# Sequential changes to a nanobody directed at a RidA family protein

The target is a RidA family protein from a Clostridiales bacterium; the sequence shown may be one domain of it. RidA proteins are best known for clearing reactive enamine and imine intermediates of metabolism.

Target sequence: MKREIIQLEEANSVAPVSPAVRVGDLIFVSGQVGFDNHNKCYYGDDIETQARGAMENLKEVLEASGSDMDHLVKVSIYLTDINDFPVVNGIYKEYIHEPYPARICYGIADIFIGGLVEIEAVAVTGD

The binder is a nanobody of 121 residues, numbered, like the target, sequentially along the chain shown.

Starting nanobody: EVQLVESGGGTVQPGGSLRLSCEVSGTNVHTLVVGWDRQAPGKQRELVATIRTRDKTNYADSVKGRFAISRDKDKNTVYLEMNNLKPEDTAVYYCDVLVPTYRGEEASESWGQGTQVTVSS

Predicted complex (target, then binder):
């Protein structure tokens, strides 16, 4: 099975990582944070704004990969403060509907580049 | 548009102190991951301090314990307090945004002209 590297139109990216990788029908998506690449800043300094931005960024990568938010298999949510989970879960429900993907949520020490939440996912291609 | 403007450089004797300022406009300072870089003549650019979400900080080993990065929400400004300055701290100092691309820390981009710090006996 060959790997297909998903590309986005990103200026100045030198990171040794792809936005997503497709293998057959499976799509592996790099972690998404609530960062506005156009304005070079987080969408806001609060968890609600960053979680919404992370979900929108996830949606964008999935759609560029031939998938969408309705074809998620697994979602991993990483929080720098686990007490933010209820807010994040509320945002999550706005984007992800039945049948639900598998999910895990961890409190972690830090997100390398910053941010309050990071979301990674595995999806299948759309029909 | 987000802009960062550095100030506060100058000439000091070894052991002296300076405070650099980085005024942010176009966004609230807490939506940025800010780093201070420096470049000495003939040397590569070196990231010396960063501040990110929840005021978490990181320092290069060469400045740890001597430099302190902070920010002030009311003034929308990032500071670099430099204490016990040494001749090897002589450089142009830049205030830069660290941009996440595809989950990695990215090299900062030069956003301003920088501010000269000179430590001479």
């Amino acid at each position: 099975m060959k790997r297909e590297i998903i590309q986005l139109e990103e200026a100045n990216s030198v990171a040794p990582v792809s936005p997503a990788v497709r293998v057959g029908d499976l799509i592996f998506v790099s972690g998404q944070v609530g960062f506005d690449n156009h304005n070079k800043c987080y969408y806001g300094d609060d968890i609600e704004t960053q979680a919404r931005g992370a979900m929108e960024n996830l949606k964008e990568v999935l759609e560029a990969s031939g998938s969408d938010m309705d074809h998620l298999v697994k979602v991993s949510i990483y929080l720098t403060d686990i007490n933010d989970f209820p807010v994040v879960n509320g945002i999550y429900k706005e984007y992800i509907h039945e049948p639900y993907p598998a999910r895990i949520c961890y409190g972690i020490a830090d997100i390398f580049i910053g941010g309050l939440v990071e979301i990674e996912a595995v999806a299948v291609t759309g029909d | 548009e987000v802009q960062l403007v550095e100030s506060g450089g100058g000439t000091v004797q070894p052991g002296g102190s300076l405070r650099l300022s980085c005024e942010v406009s176009g966004t609230n300072v807490h939506t940025l991951v800010v780093g201070w870089d420096r470049q000495a003549p003939g040397k590569q650019r070196e990231l010396v301090a960063t501040i990110r979400t929840r005021d978490k900080t990181n320092y290069a080993d060469s400045v740890k314990g001597r430099f302190a990065i902070s920010r002030d929400k009311d003034k929308n400004t990032v500071y670099l307090e430099m204490n016990n300055l040494k001749p090897e701290d002589t450089a142009v100092y830049y205030c830069d945004v660290l941009v996440p691309t595809y989950r990695g820390e990215e090299a900062s981009e030069s956003w301003g002209q920088g501010t000269q710090v000179t430590v001479s006996s």

Every structure and every binding effect described here is computed by a model; none has been measured. Each mutant is compared with the parent, the best design so far, and replaces it only if its predicted binding is stronger.

The site is built mostly from target loops. One part is acidic, with target Asp45, Asp84 and Asp110 near the glycine pair Gly114 and Gly115. Another is largely nonpolar, including Val17, Pro19, Phe35, Phe112 and Ile113. In the starting model, CDR2 of the nanobody addresses the acidic part: Arg52 and Lys56 form salt bridges with Asp110, Arg54 forms one with Asp84, and Thr53 hydrogen-bonds to the backbone of Gly115. In CDR1, Asn28 and His30 meet Asp45, while Thr31 pairs backbone to backbone with Tyr42. CDR3 covers the rest, with Pro100 against Phe35 and Ile113, Tyr102 near Val17 and Pro19, and Glu105 against Phe112.

## 1. His30→Arg

Changing His30→Arg in CDR1 is expected to leave affinity essentially unchanged, so the parent stays. Arg30 lies against target Asp45, as His30 did. Opposite charges should suit each other here, but the model shows no salt bridge, and the nearby hydrogen bond from Asn28 to Asp45 disappears. That loss may offset any benefit.

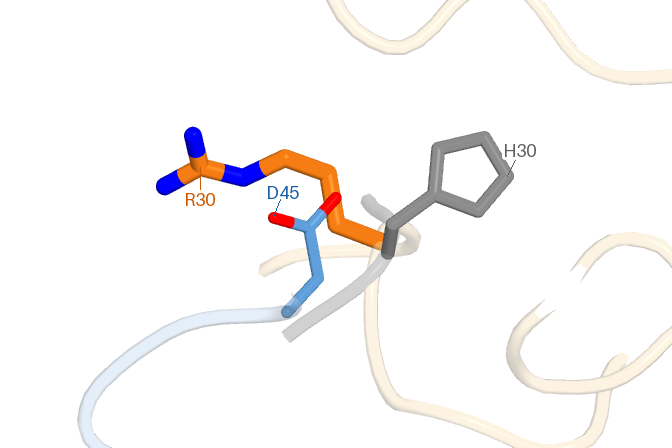
Close-up of His30→Arg beside target Asp45, with the old side chain in gray, the new one in orange and the target in blue. Only one of the repeated predictions is pictured each time, with dashes for its possible hydrogen bonds; only those that persist from model to model count as bonds in the text.

## 2. Asn28→Thr/Thr31→Phe/Val33→Phe

With these three CDR1 changes, predicted binding is weaker, and the parent is kept. In the parent, Asn28 bonds to Asp45, Thr31 pairs with the backbone of Tyr42, and Val33 makes only slight contact with Tyr42, Ile113 and Gly114. The model does not place the mutant's new side chains reliably, so their contacts cannot be read. Two added aromatic rings may simply be too bulky here, though the changes are not separated.

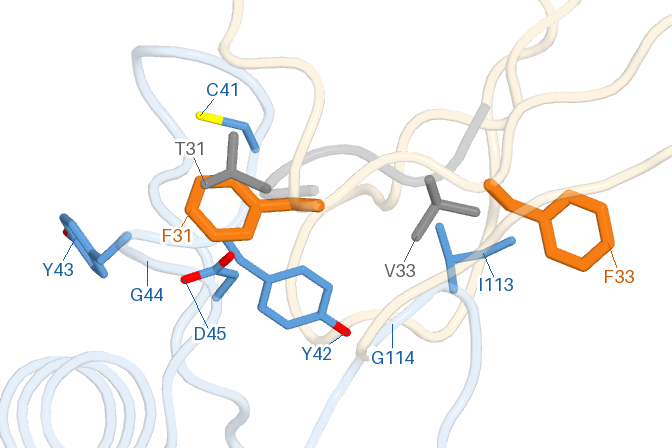
Close-up of Thr31→Phe and Val33→Phe near target Tyr42, Asp45, Ile113 and Gly114.

## 3. Thr31→Gly/Arg52→Lys/Glu106→Asp

The predicted effect of this trio is close to neutral, and the parent remains in place. Gly31 keeps only faint contact with Tyr42 and Ile113, whereas Lys52 preserves the salt bridge to Asp110, as its positive charge allows. In CDR3, Asp106 settles against Ala15, where Glu106 had only grazed Ile113. The whole nanobody also shifts: Thr53 now reaches Asp45, but Lys56 loses its salt bridge with Asp110. Such mixed gains and losses fit a neutral result without assigning it to any one change.

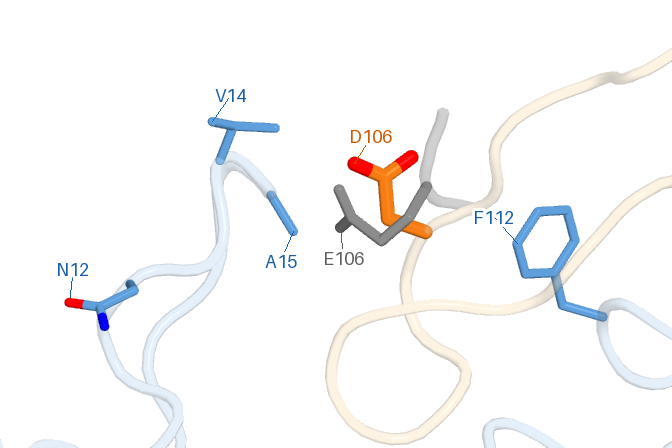
Close-up of Glu106→Asp near target Val14, Ala15 and Phe112.

## 4. Glu105→Tyr/Glu106→Asp

This CDR3 pair is expected to enhance affinity, and both changes are carried forward. Glu105 had lain against Phe112; Tyr105 instead contacts Val17, Pro19 and Ser30 and hydrogen-bonds to Gln32. Asp106 bonds to Ser13 and touches Ala15. The binding pose shifts, costing Asn28 its bond to Asp45 and Thr31 its backbone pairing with Tyr42. An aromatic ring plausibly suits Val17 and Pro19 better than a charged side chain, but the model does not separate the two changes.

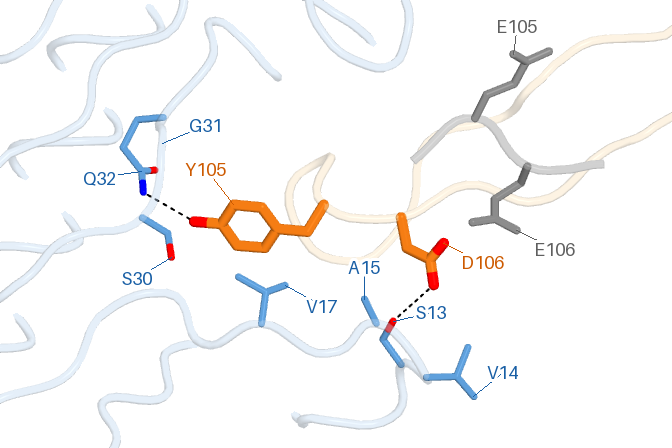
Close-up of Glu105→Tyr and Glu106→Asp near target Ser13, Ala15, Val17 and Gln32, with the old binder laid onto the new pose.

## 5. Arg52→Tyr/Thr53→Tyr

Two tyrosines in CDR2 are expected to reduce affinity, so the parent is unchanged. There, Arg52 forms a salt bridge with Asp110, and Thr53 bonds to the backbone of Gly114 and touches Leu116. The model finds no dependable placement for either tyrosine. Losing the positive charge opposite Asp110 is a likely contributor, but the added bulk at position 53 could matter as well.

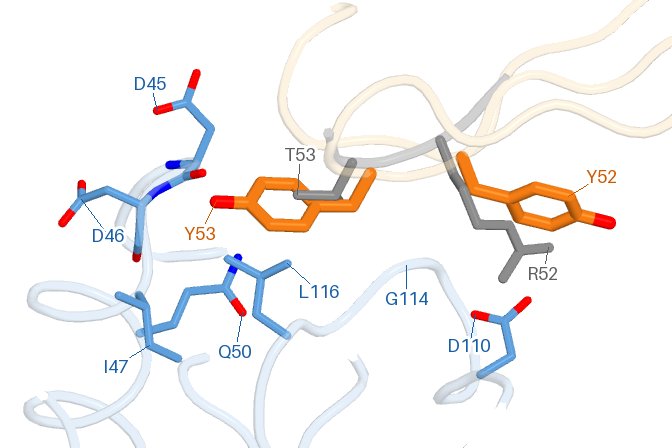
Close-up of Arg52→Tyr and Thr53→Tyr near target Asp110, Gly114 and Leu116, with the mutant laid onto the earlier design's pose.

## 6. Thr53→Pro

For Thr53→Pro alone, predicted binding is stronger, and Pro53 enters the parent. The change gives up Thr53's hydrogen bond to the backbone of Gly114 and its contact with Leu116; Pro53 rests on Gly114 instead. Elsewhere, Lys56 bonds to the backbone of Ala109 and Leu98 meets Phe112. A compact, rigid, nonpolar residue may suit the glycine surface well enough to repay the lost bond.

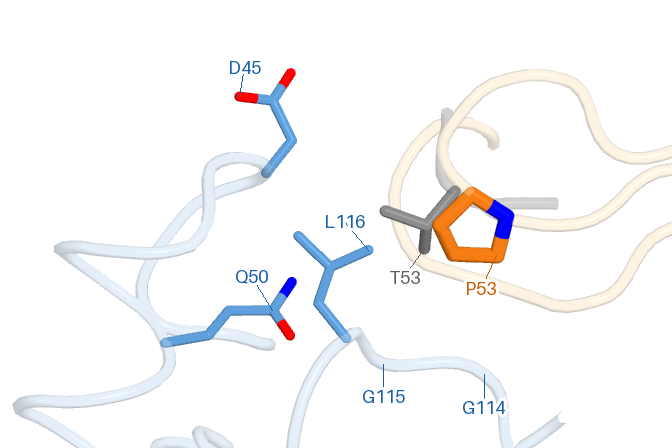
Close-up of Thr53→Pro near target Gly114, Gly115 and Leu116.

## 7. Pro100→Trp/Asp106→Tyr

This CDR3 mutant has a strongly negative predicted effect, and neither change is kept. The parent's Pro100 fits against Phe35 and Ile113, while Asp106 lies on Ala15. Neither replacement is placed with confidence. Tryptophan is far larger than proline and may not fit between those target residues, but the pair is tested only together.

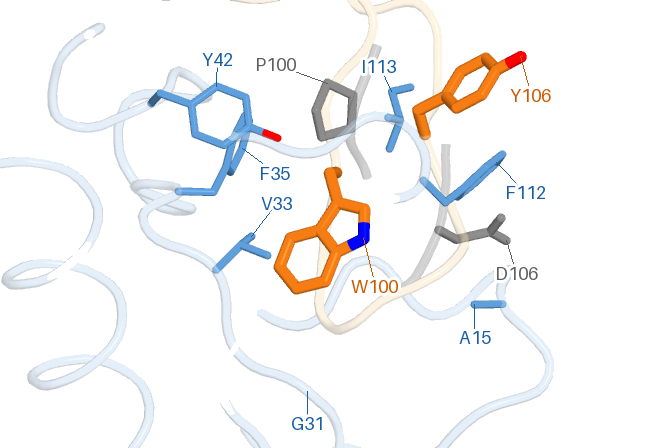
Close-up of Pro100→Trp and Asp106→Tyr near target Ala15, Phe35 and Ile113.

## 8. Asn28→Ala/Thr31→Ser/Glu109→Arg

Here the predicted effect is positive, and all three changes join the parent. Asn28 had no lasting contact; Ala28 just brushes Cys41. Ser31 keeps Thr31's contact with Tyr42 and adds side-chain hydrogen bonds to Asp45 and Gln50, plus backbone pairing with Gly115. Arg109, like Glu109, has no steady contact with the target. The small, polar serine offers the clearest explanation, although the three changes are not isolated.

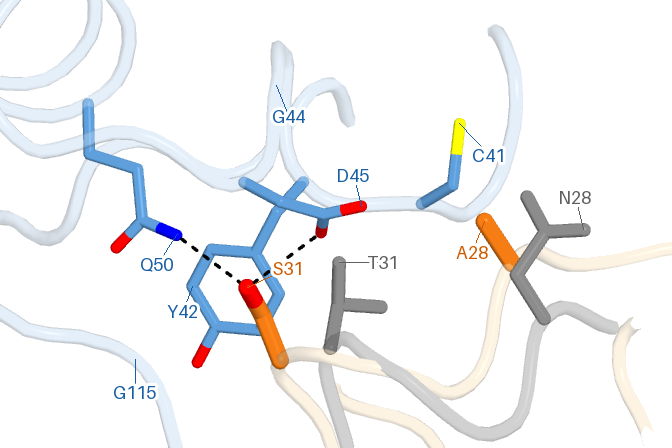
Close-up of Asn28→Ala and Thr31→Ser near target Cys41, Asp45, Gln50 and Gly115.

## 9. Asp106→Glu

Lengthening Asp106 to Glu is expected to reduce affinity, and Asp106 stays in the parent. Both side chains are negative and both touch Ala15, so the local contact hardly differs. What disappears lies in CDR1: Ser31 loses its hydrogen bonds to Asp45 and Gln50 and its backbone pairing with Gly115. How one extra carbon in CDR3 would cause this is not evident from the contacts.

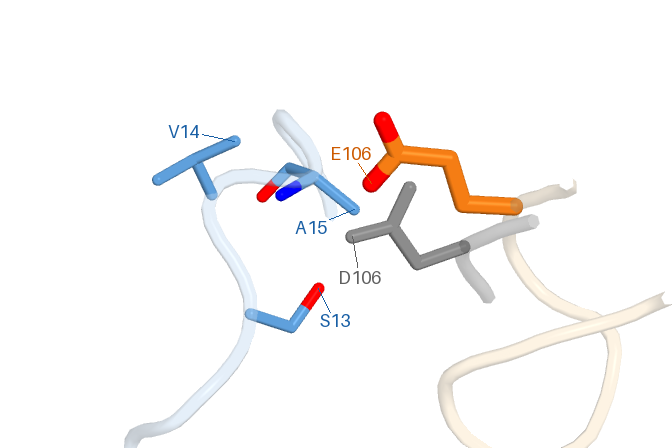
Close-up of Asp106→Glu near target Ser13, Val14 and Ala15.

## 10. His30→Gly/Arg52→Ser/Asp106→Glu

Predicted binding is much weaker for this mutant, and the parent is retained. It removes His30 from Asp45 and replaces Arg52, which touches Asp110 and bonds to the backbone of Ile111. None of the new residues is placed reliably. Glu106 alone gives a smaller predicted loss, so the other changes probably add to it; replacing a positive arginine with a short, neutral serine beside Asp110 is one plausible reason.

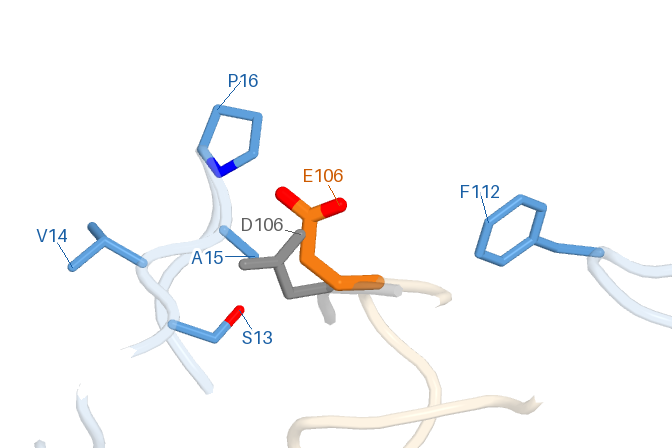
Close-up of Asp106→Glu near target Val14, Ala15, Pro16 and Phe112.

## 11. Val33→Trp

The single change Val33→Trp is expected to reduce affinity greatly, leaving the parent as it was. Val33 makes light contact with Phe112, Ile113 and Gly114; Trp33 makes no steady contact at all. Ser31 also loses its bonds to Asp45 and Gly115, and Arg52 its bond to the backbone of Ile111. The likeliest reading is that so large a side chain disturbs its neighbors.

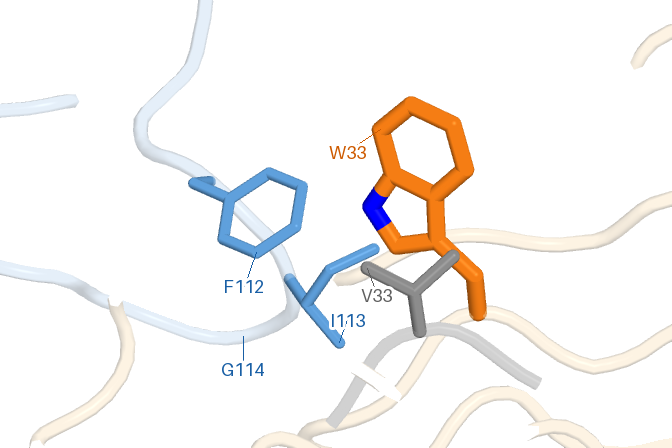
Close-up of Val33→Trp near target Phe112, Ile113 and Gly114.

## 12. Leu98→Met/Val99→Ile/Tyr102→Asp

Together, these CDR3 changes have a negative predicted effect, and the parent stands. Met98 stays against Phe112, and residue 99 has no steady contact before or after. The visible difference is at position 102: Tyr102 touches Glu9, Ser13 and Pro19, while Asp102 bonds to Ser13 and to the backbones of Val14 and Ala15. Those new polar bonds do not bring a predicted gain, perhaps because the broad aromatic contact is lost.

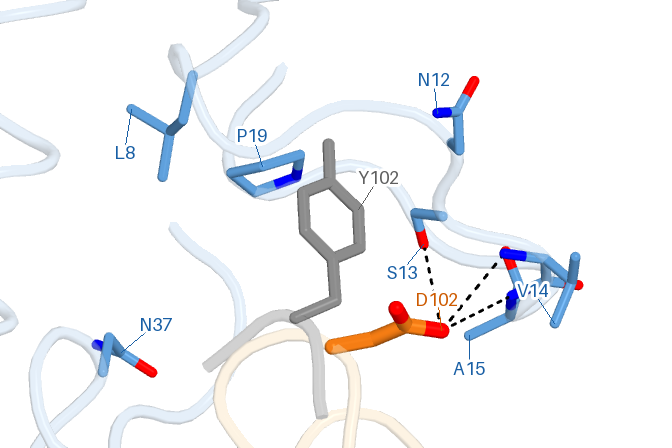
Close-up of Tyr102→Asp near target Glu9's neighbor Leu8, Ser13, Val14, Ala15 and Pro19.

## 13. His30→Gly/Val34→Ser

This CDR1 pair is expected to enhance affinity, and both changes are adopted. Gly30 barely reaches Asp45, which His30 had contacted more fully, and residue 34 does not steadily touch the target in either form. The one recorded gain is a hydrogen bond from the backbone of Ser31 to Asp45. Removing the bulk of His30 may help its neighbor approach, but the contacts explain the result only thinly.

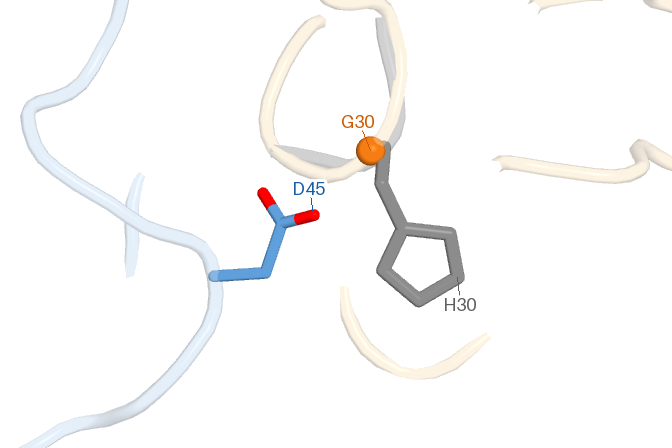
Close-up of His30→Gly beside target Asp45.

## 14. Thr27→Met/Leu32→Tyr/Tyr105→Met

With this trio, predicted binding is weaker, and the parent does not change. Met27 loses the hydrogen bond that Thr27 makes to the backbone of Lys40. Tyr32 gains contact with Phe35 and a bond to the backbone of Tyr42. Met105 still covers Val17, Pro19 and Ser30 but no longer bonds to Gln32. Methionine cannot replace threonine's polar contact at position 27, which may contribute; the three effects remain entangled.

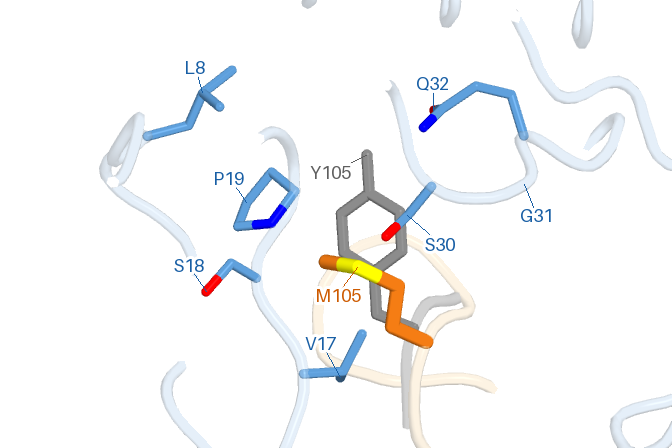
Close-up of Tyr105→Met near target Val17, Pro19, Ser30 and Gln32.

## 15. Pro53→Leu/Arg103→Lys

A large loss of affinity is predicted for this pair, so Pro53 and Arg103 remain. Lys103 retains the salt bridge with Glu60 and the backbone bond to Asn37. Leu53 touches Asp45, Gly115 and Leu116 rather than the glycine pair alone, while Ser31 loses its bonds to Asp45 and Thr27 its bond to Lys40. Since position 103 changes little, the larger, more flexible leucine is the likelier problem, though this is not isolated.

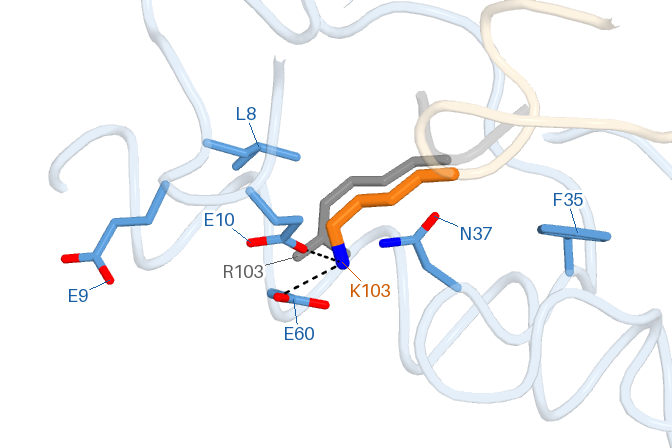
Close-up of Arg103→Lys near target Leu8, Asn37 and Glu60.

## 16. Arg52→Tyr/Tyr105→Ala

This combination is expected to reduce affinity sharply, and the parent is kept. Tyr52 still touches Asp110 but lacks both arginine's charge and its bond to the backbone of Ile111. Ala105 retains only Val17 from a contact set that had included Pro19, Ser30 and Gln32. Lost charge and lost surface contact could each contribute, and the mutant cannot apportion them.

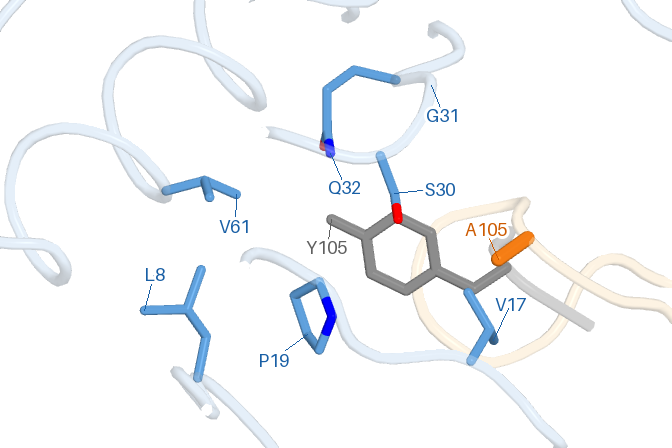
Close-up of Tyr105→Ala near target Val17, Pro19, Ser30 and Gln32.

## 17. Tyr105→Leu/Asp106→Tyr

For this CDR3 pair the predicted effect is positive, and both changes become part of the parent. Leu105 keeps only Pro19 and gives up the bond to Gln32. Tyr106, however, spreads over Val14, Ala15 and Pro16, where Asp106 touched Ala15 alone, and Tyr102 gains contact with Ala15 and Val17. An aromatic side chain plausibly suits this mostly nonpolar patch better than a charged one, although Leu105 may share in the effect.

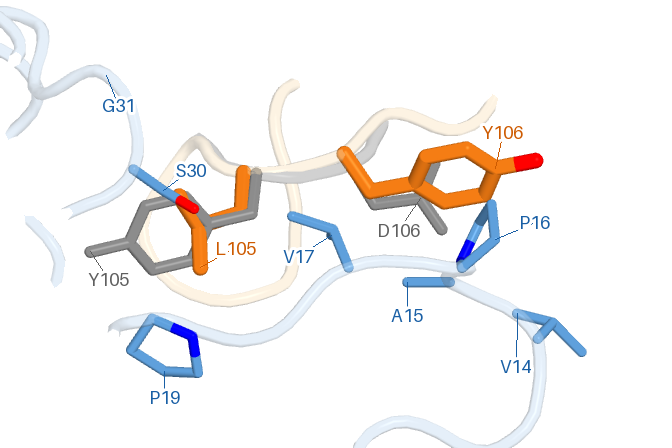
Close-up of Tyr105→Leu and Asp106→Tyr near target Val14, Ala15, Pro16 and Pro19.

## The resulting design

This last mutant is the best design overall, with predicted binding far stronger than that of the starting nanobody. Its computed interface is modelled with confidence.

Final nanobody: EVQLVESGGGTVQPGGSLRLSCEVSGTAVGSLVSGWDRQAPGKQRELVATIRPRDKTNYADSVKGRFAISRDKDKNTVYLEMNNLKPEDTAVYYCDVLVPTYRGLYASRSWGQGTQVTVSS

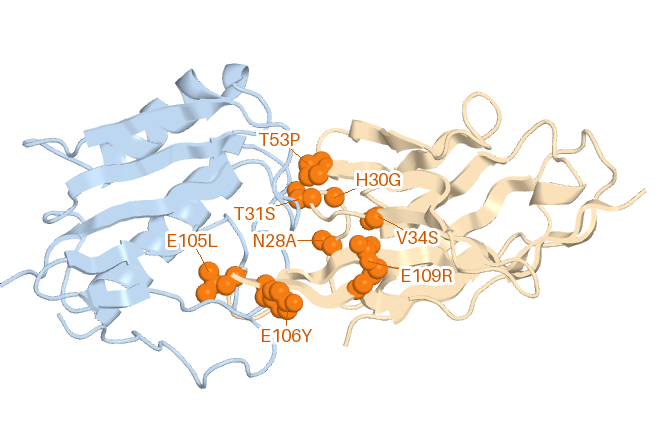
The whole final complex, with the target in pale blue, the nanobody in pale orange and the side chains that differ from the start as orange spheres.

## What this target wants from a binder

The predictions favor positive side chains in CDR2 facing the target's acids. In the final model, Arg52 and Lys56 engage Asp110, and Arg54 engages Asp81 and Asp84. Lysine at 52 appears in a neutral mutant, whereas tyrosine and serine appear only in weaker ones, always alongside other changes. Between these charges, position 53 favors compact proline against Gly114 and Gly115; that gain is isolated, while the cases against leucine and tyrosine are not.

In CDR1, small residues fare best. Ser31 can bond to Asp45 and Gln50, and Val33 should not become tryptophan, a clear single-change result. Gly30 is acceptable alongside Ser34, and Arg30 brings no predicted benefit despite facing an acid. Thr27's bond to Lys40 seems worth keeping.

In CDR3, the predictions favor nonpolar and aromatic contact: Leu98 on Phe112, Pro100 by Phe35 and Ile113, and Tyr102 across Ala15, Val17 and Pro19. Arg103 adds a salt bridge with Glu60. Position 106 prefers aspartate to glutamate, and tyrosine does better still when paired with Leu105, though not when paired with Trp100. At 105, tyrosine and leucine both occur in improved designs, while alanine and methionine occur only in weaker combinations.

What to avoid, then, is bulk at positions 33 and 53, probably also at 100, and the loss of positive charge at 52. The separate contributions of residues 28, 34 and 109 remain unresolved.